Nanobody design against an Agrilus protein

The target is ejaculatory bulb-specific protein 3-like, from Agrilus.

Target sequence: MANSTWVSFCIFFAVLTTIFAQHDIIARLQSINLDEVVNNDRLFNNFYKCLTDEGRCSKDAKSVKNLTIEIVKTKCSQCTDDEKSLIKKSLDLVKKRRPEQFKILSVKYDPEDVLDELKK

Starting nanobody, with both chains numbered sequentially: QVQLVESGGGLVQAGGSLRLSCAASGFTVSSYVVAWYRQAPGKEREWVAAIDGESGVTKYADSVKGRFTISRDNAKNTVYLQMNSLKPEDTAVYYCYVKVGGRYWGQGTQVTVSA

Co-folded model of the target and the binder:
């Protein structure tokens, strides 16, 4: 009887930590003002140099780089629908605003088009 | 139809040089990003270098910077990889790659660098 209450607490906390882990991906992407980055040549160039291994990585740029590698490697198998939607929106923004640099990044990080398949 | 044909691979001593060629047909190398990848035995395929066809901008993996140069000849519709100061660690099958609506890989050319 008393153990069932404690087990319920442990299950509740486990579910809570899973939810925060999923929102941590969303929070990390949302904490980066990607619209500001892609619209500012200096900010974008610094991000781009990090992603192409030509410069130091800010905390935000390193986070994007590592996330991209992880998502491509896992084929977004653990992504929620909300995460897929945010990733797709972010990719479309970069593709629209920085099409030439996006082509290079796409070839480097996603030669199998894992991220483009998220549109489906 | 899009085709990529690599050539120029072979056996070379450490410290030596090779030039790889990627002859392209079915698209214009000056309009797309063309890349070189390589795959060593037992390892995953890894990106080596890319050239943006429109801007001519080149990018390199850290492991090859200063030793490899990607370039192109638009008149021949060909992309090159000049590989200098070769090391045994550079031993791999080298692949040319492009996205033109779809994904296209060449069949690869073997580069073997002996000690």
């Amino acid at each position: 009887m008393a153990n069932s209450t404690w087990v319920s607490f442990c299950i509740f906390f486990a579910v809570l930590t899973t939810i925060f882990a999923q929102h941590d991906i969303i929070a990390r992407l949302q904490s980066i003002n990607l619209d500001e980055v892609v619209n500012n040549d200096r900010l974008f160039n610094n991000f781009y140099k990090c992603l192409t291994d030509e410069g130091r990585c800010s905390k935000d740029a390193k986070s994007v780089k590592n996330l991209t590698i992880e998502i491509v490697k896992t084929k977004c198998s653990q992504c929620t629908d909300d995460e897929k939607s945010l990733i797709k929106k972010s990719l479309d923004l970069v593709k629209k605003r920085r099409p030439e640099q996006f082509k290079i990044l796409s070839v480097k990080y996603d030669p199998e088009d894992v991220l483009d398949e998220l549109k489906k | 139809q899009v085709q990529l044909v690599e050539s120029g691979g072979g056996l070379v001593q450490a410290g030596g040089s090779l030039r790889l060629s990627c002859a392209a047909s079915g698209f214009t190398v000056s309009s797309y990003v063309v890349a070189w990848y390589r795959q060593a035995p037992g390892k995953e395929r890894e990106w080596v270098a890319a050239i943006d066809g429109e801007s001519g901008v080149t990018k390199y993996a850290d492991s090859v910077k200063g030793r490899f140069t990607i370039s192109r000849d638009n008149a021949k519709n060909t992309v090159y990889l000049q590989m200098n100061s070769l090391k045994p660690e550079d031993t791999a099958v080298y692949y040319c790659y492009v996205k033109v609506g779809g994904r296209y890989w060449g069949q690869g050319t073997q580069v073997t660098v002996s000690a």

Everything said here about structures and binding comes from computed predictions, not from measurements.

Candidate 1. We begin with V33I/A35P in CDR1 of the starting nanobody, which is our template, the best design so far. Val33 rests against the target's helical residues Lys103, Ile104 and Val107, and Ala35 just grazes Val107. Predicted binding is weaker. Pro35 now meets Val107, but Ile33 loses it, and the binder's Asp52 loses the target's Ile104. A longer side chain or a constrained backbone could upset this fit, and we cannot separate the two.

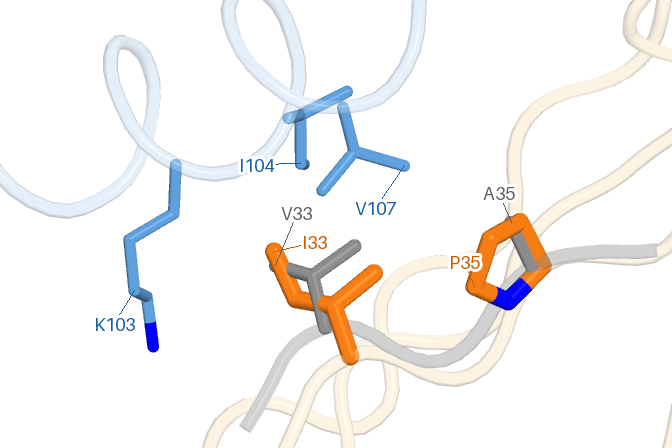
V33I/A35P beside target Lys103, Ile104 and Val107, with old side chains in gray, new ones in orange and target residues in blue. Each close-up shows one of several predicted models, with close polar atoms joined by dashes; the text counts only contacts that most of the models share.

Candidate 2. Next comes K99N in CDR3, where Lys99 hydrogen-bonds to the target's Ser106 and forms a salt bridge with its Asp113. The predicted effect is strongly negative. No reliable binding pose emerges. Asparagine is shorter and neutral, so it probably cannot replace lysine's reach toward the acidic loop.

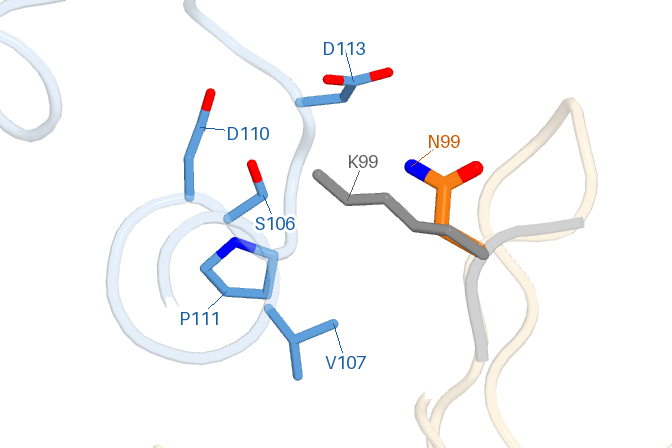
K99N with target Ser106, Val107, Asp110, Pro111 and Asp113.

Candidate 3. Now consider V57T/R103G. Val57 in CDR2 has no lasting contact, while Arg103 in CDR3 makes salt bridges with the target's Glu112 and Asp113 and a hydrogen bond to the Glu112 backbone. Predicted binding is stronger, and this becomes the template. Thr57 brushes the target's Ile104, Gly103 brushes Pro111 and Asp113, and the binder's Lys99 gains a hydrogen bond to the Ser106 backbone. Removing arginine may let CDR3 settle more comfortably, although neither mutation is tested alone.

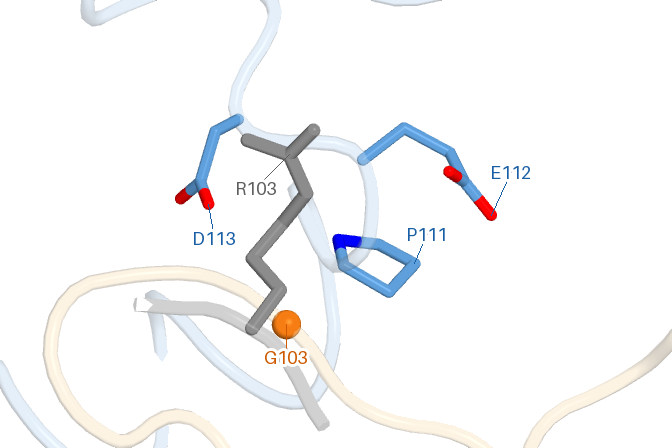
R103G with target Pro111, Glu112 and Asp113.

Candidate 4. With D52S we turn to CDR2, where Asp52 touches the target's Ile104 and sits near its similarly charged Glu100. Predicted binding is essentially unchanged, so the template stays. Ser52 keeps the Ile104 contact and hydrogen-bonds to Glu100. Trading repulsion for a hydrogen bond sounds attractive, but perhaps water already softens that repulsion.

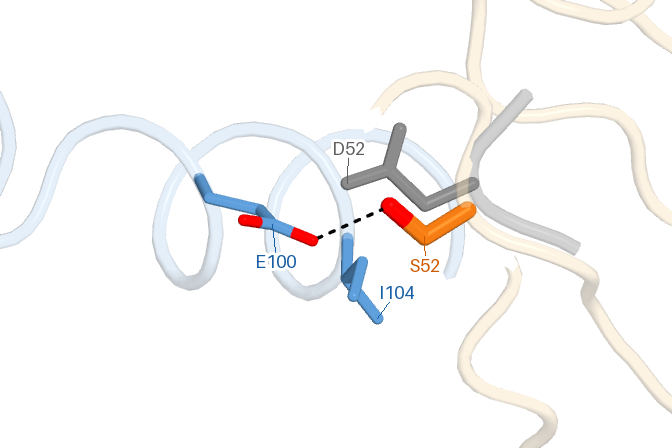
D52S with target Glu100 and Ile104.

Candidate 5. Take A35R/G103I. Ala35 lightly touches the target's Val107, and Gly103 lightly touches its Pro111 and Asp113. Here predicted binding is much weaker. The complex has no dependable pose to inspect. Both mutations add bulk, and arginine brings a charge toward a nonpolar side chain, so either could be responsible.

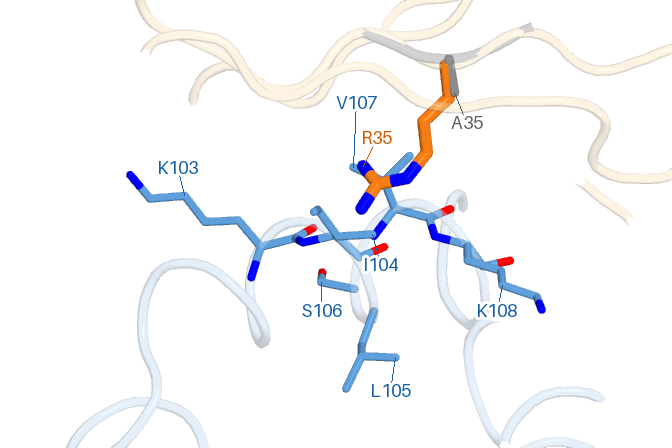
A35R, placed in the template's pose, beside the target stretch from Lys103 to Lys108.

Candidate 6. V33Y replaces the CDR1 valine that lies against the target's Lys103, Ile104 and Val107. We get a large negative predicted effect. The nanobody is no longer placed with confidence. The likely explanation is that an aromatic ring needs more room than this snug spot on the helix offers.

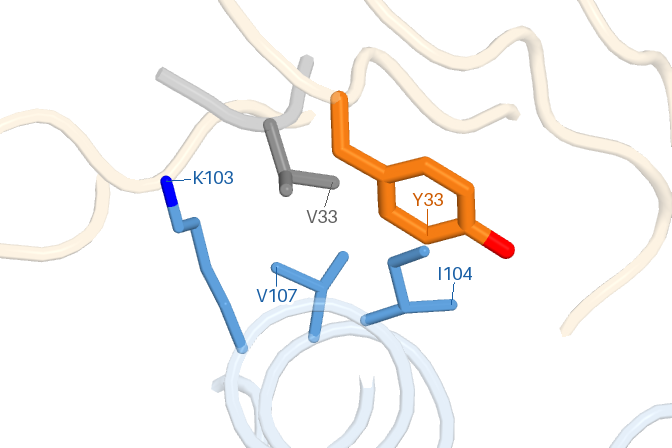
V33Y with target Lys103, Ile104 and Val107.

Candidate 7. S55F changes a CDR2 serine that has no persistent contact with the target. Predicted binding comes out weaker. Phe55 finds no steady partner either, and the neighboring binder Glu54 loses a salt bridge to the target's Lys103. The ring may disturb the loop while burying nothing in return.

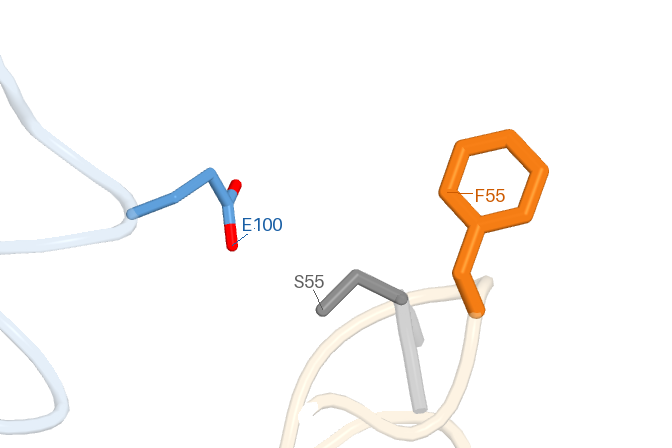
S55F with target Glu100.

Candidate 8. Back in CDR3, we have Y97L. Tyr97 contacts the target's Val107 and Pro111 and hydrogen-bonds to the Pro111 backbone. The predicted effect is positive, and Leu97 joins Thr57 and Gly103 in the template. Leucine keeps only the Pro111 contact, but the binder's Lys99 now lies against Val107 and its Trp105 against Glu112, though Lys99 gives up its bond to the Ser106 backbone. A smaller nonpolar residue plausibly lets its neighbors fit better.

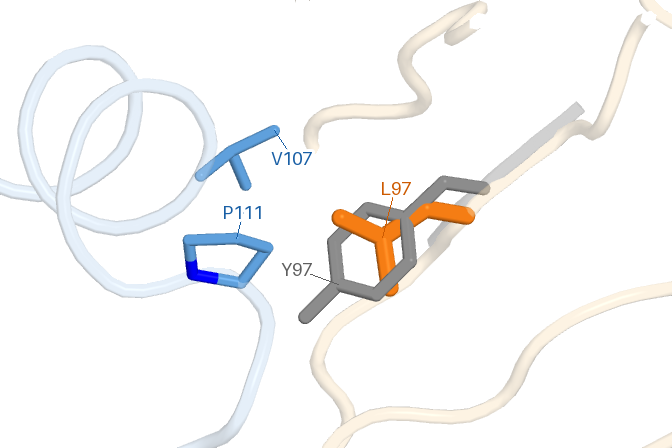
Y97L with target Val107 and Pro111.

Candidate 9. V34I adds one carbon to a CDR1 residue that makes no regular target contact. The predicted effect is neutral, and we keep the template. Ile34 also stays clear of the target, presumably because this position points into the nanobody's own core.

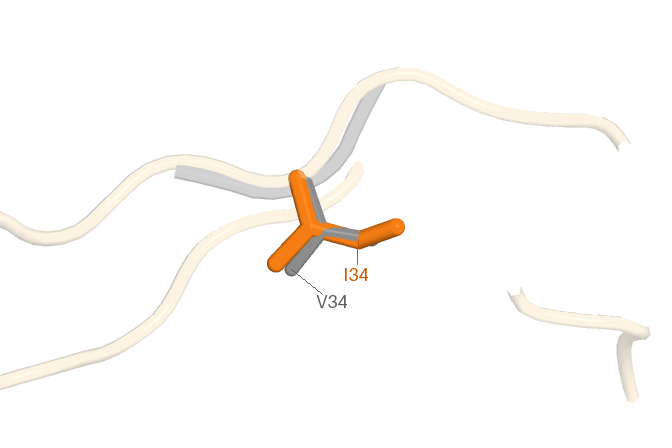
V34I, with no target residue near enough to be drawn.

Candidate 10. K99N/G103E alters CDR3 in two places. In this template, Lys99 forms salt bridges with the target's Asp110 and Asp113, hydrogen-bonds to Ser106 and the Asp110 backbone, and leans on Val107. Gly103 bonds to Asp113 through its own backbone. Predicted binding is far weaker. No trustworthy pose is found. K99N alone did the same on the starting design, so we cannot tell what the added negative charge contributes.

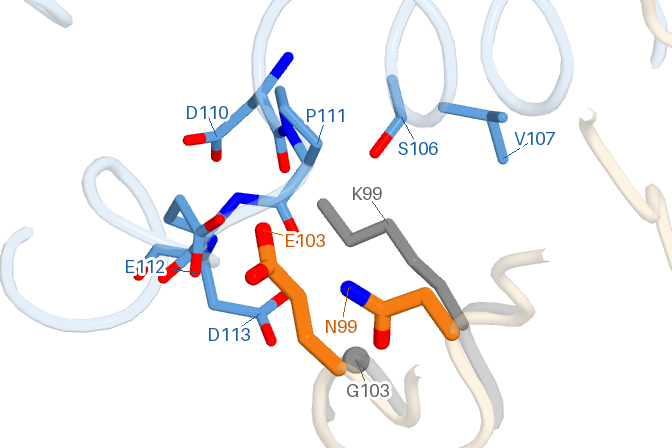
K99N/G103E, placed in the template's pose, with target Ser106, Val107 and Asp110 through Asp113.

Candidate 11. E54R reverses a charge in CDR2, where the binder's Glu54 now only skims the target's Lys103. Predicted binding stays about level, and the mutation is not kept. Arg54 puts a positive charge near that lysine, apparently at little cost. This suggests a peripheral position with room for flexible side chains to move.

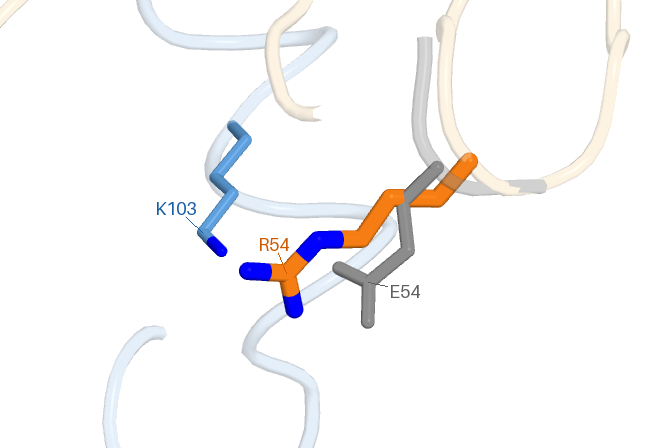
E54R with target Lys103.

Candidate 12. We return to V33Y on the current template, where Val33 still contacts the target's Lys103, Ile104 and Val107. Again the predicted effect is strongly negative. The pose is once more uncertain, so the intervening mutations seem to have opened no space for tyrosine.

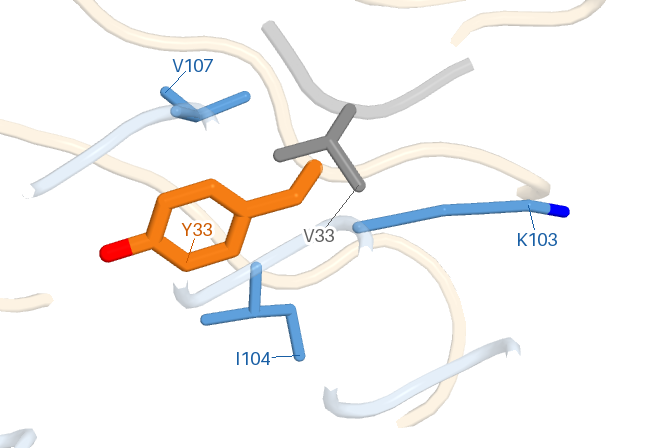
V33Y with target Lys103, Ile104 and Val107.

Candidate 13. G103F puts a ring on the CDR3 glycine whose backbone hydrogen-bonds to the target's Asp113. The result is weaker predicted binding. Phe103 spreads across Val107, Asp110, Pro111 and Asp113, but the backbone bond goes, and the binder's Lys99 loses its Val107 contact and its hydrogen bonds to Ser106 and the Asp110 backbone. The ring seems to make its contacts by crowding out a more valuable neighbor.

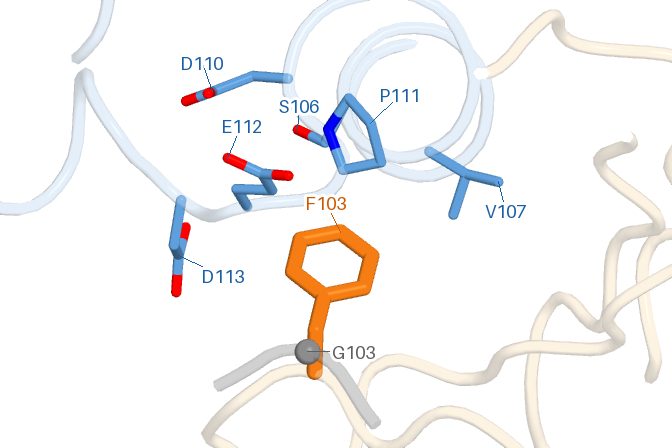
G103F with target Ser106, Val107 and Asp110 through Asp113.

Candidate 14. Now K59W/G102F. Lys59 in CDR2 touches the target's Tyr48, Thr52, Glu54 and Ile104, forming a salt bridge with that Glu54, while Gly102 in CDR3 grazes Asp113. There is no clear change in predicted binding, so the template stands. Trp59 loses Tyr48 and swaps the salt bridge for a hydrogen bond, Phe102 rests on Asp113, and the binder's Trp105 loses Glu112. Gains and losses may cancel, but we cannot apportion them.

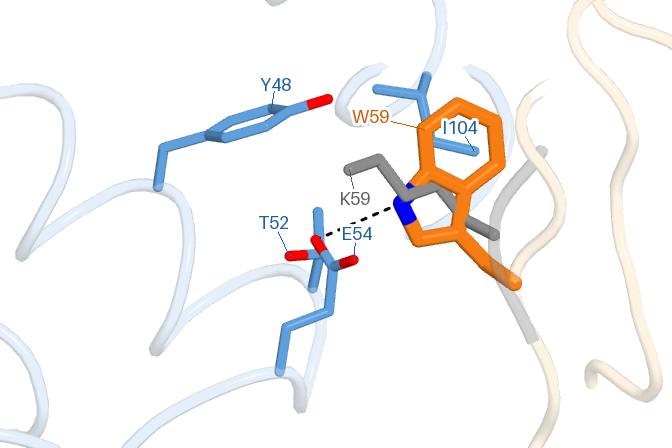
K59W with target Tyr48, Thr52, Glu54 and Ile104.

Candidate 15. K99D changes the CDR3 lysine that contacts the target's Ser106 and Val107 and pairs with its Asp110 and Asp113. Predicted binding becomes much weaker. The prediction settles on no convincing pose. Aspartate lacks lysine's length and would probably be repelled by the acidic loop.

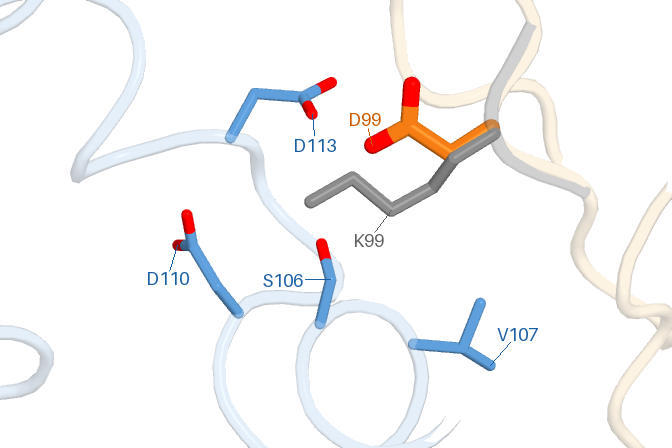
K99D, placed in the template's pose, with target Ser106, Val107, Asp110 and Asp113.

Candidate 16. D52V removes the CDR2 charge that lies close to the target's Glu100. Its predicted effect is negative. Val52 presses against both Glu100 and Ile104. Since serine is tolerated on an earlier template, the difficulty is probably a branched, nonpolar group next to a carboxylate that prefers water or a polar partner.

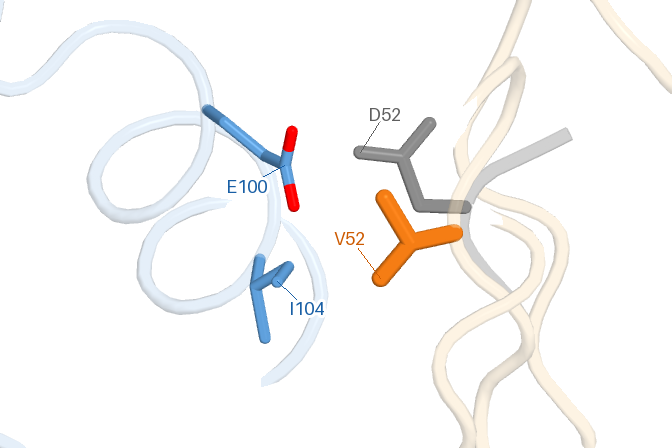
D52V with target Glu100 and Ile104.

Candidate 17. With K99H, a ring replaces the CDR3 lysine that reaches the target's Ser106, Val107, Asp110 and Asp113. Far weaker binding is predicted. The nanobody adopts a different pose, in which His99 touches the target's Tyr48, Gln101 and Ile104 and hydrogen-bonds to Glu100. Histidine is shorter and mostly uncharged, so it likely cannot hold the original arrangement.

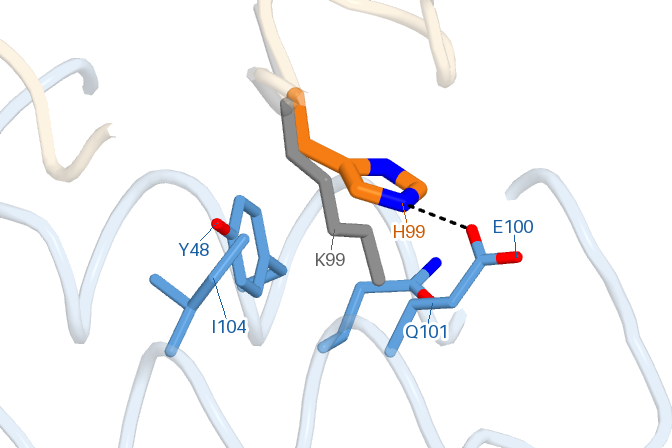
K99H with target Tyr48, Glu100, Gln101 and Ile104, the template overlaid on the candidate's pose.

Candidate 18. Consider A35K/G103D. Ala35 sits just within reach of the target's Val107, and the Gly103 backbone bonds to its Asp113. The predicted effect is large and negative. There is no reliable pose to read. Lysine could crowd the helix, and aspartate could repel the acidic loop, but the pairing leaves their shares unknown.

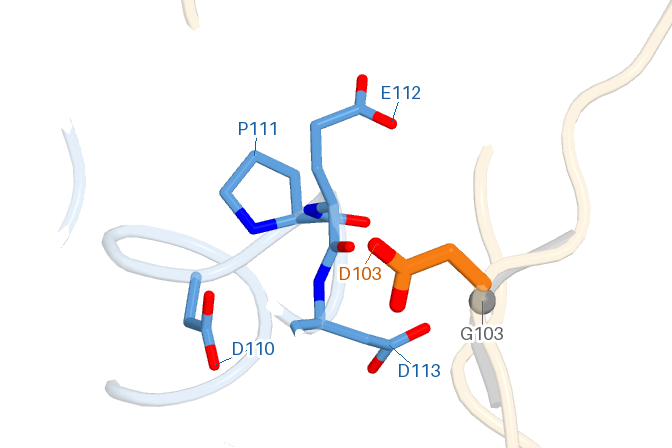
G103D, placed in the template's pose, with target Asp110 through Asp113.

Candidate 19. K59R keeps the charge of the CDR2 lysine that contacts the target's Tyr48, Thr52 and Ile104 and forms a salt bridge with its Glu54. Predicted binding is weaker. Arg59 retains the salt bridge and hydrogen-bonds to Tyr48, and the binder's Asp52 regains contact with Ile104. These contacts do not explain the decline.

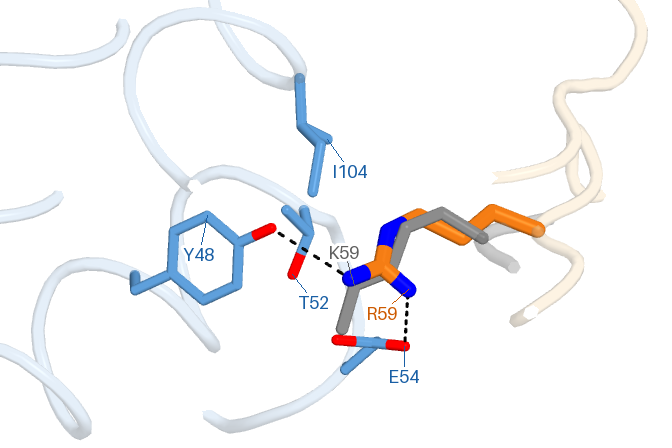
K59R with target Tyr48, Thr52, Glu54 and Ile104.

The best design is candidate 8, carrying V57T/Y97L/R103G. Its predicted binding is much stronger than that of the starting nanobody, and its interface is modelled with confidence.

Final sequence: QVQLVESGGGLVQAGGSLRLSCAASGFTVSSYVVAWYRQAPGKEREWVAAIDGESGTTKYADSVKGRFTISRDNAKNTVYLQMNSLKPEDTAVYYCLVKVGGGYWGQGTQVTVSA

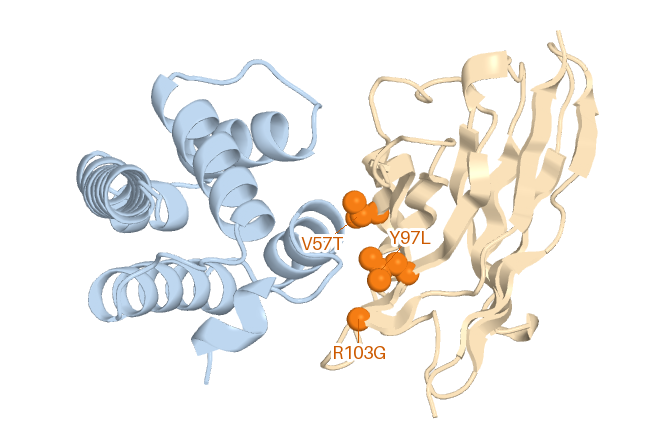
The whole final complex, with the target in pale blue, the binder in pale orange and the side chains that differ from the start as orange spheres.

So what does this target want? Above all, the predictions favor a long, positive side chain at binder position 99, where lysine links the target's Ser106 and Val107 to the loop residues Asp110 and Asp113. They also favor leaving it room, with leucine at 97 against the target's Pro111 and glycine at 103. Along the target's helix, they favor a compact valine at binder position 33, probably with a small residue at 35.

In CDR2, the predictions favor aspartate or serine at 52, and lysine over arginine at 59, facing the target's Glu54. The framework supplies further contacts, untested by mutation: Tyr37 bonds to the backbone of the target's Val107 and Lys108, Trp47 rests on Lys108, Lys65 bonds to the Asp53 backbone, and Trp105 lies against Pro111 and Glu112.

The predictions argue against replacing the binder's Lys99 with shorter neutral or acidic residues, against aromatic rings at 33, 55 or 103, and against valine at 52. Long charged residues at 35 and acids at 103 are suspect, though they appear only in combinations. An added contact is not enough here, and the predictions favor side chains that let their neighbors fit.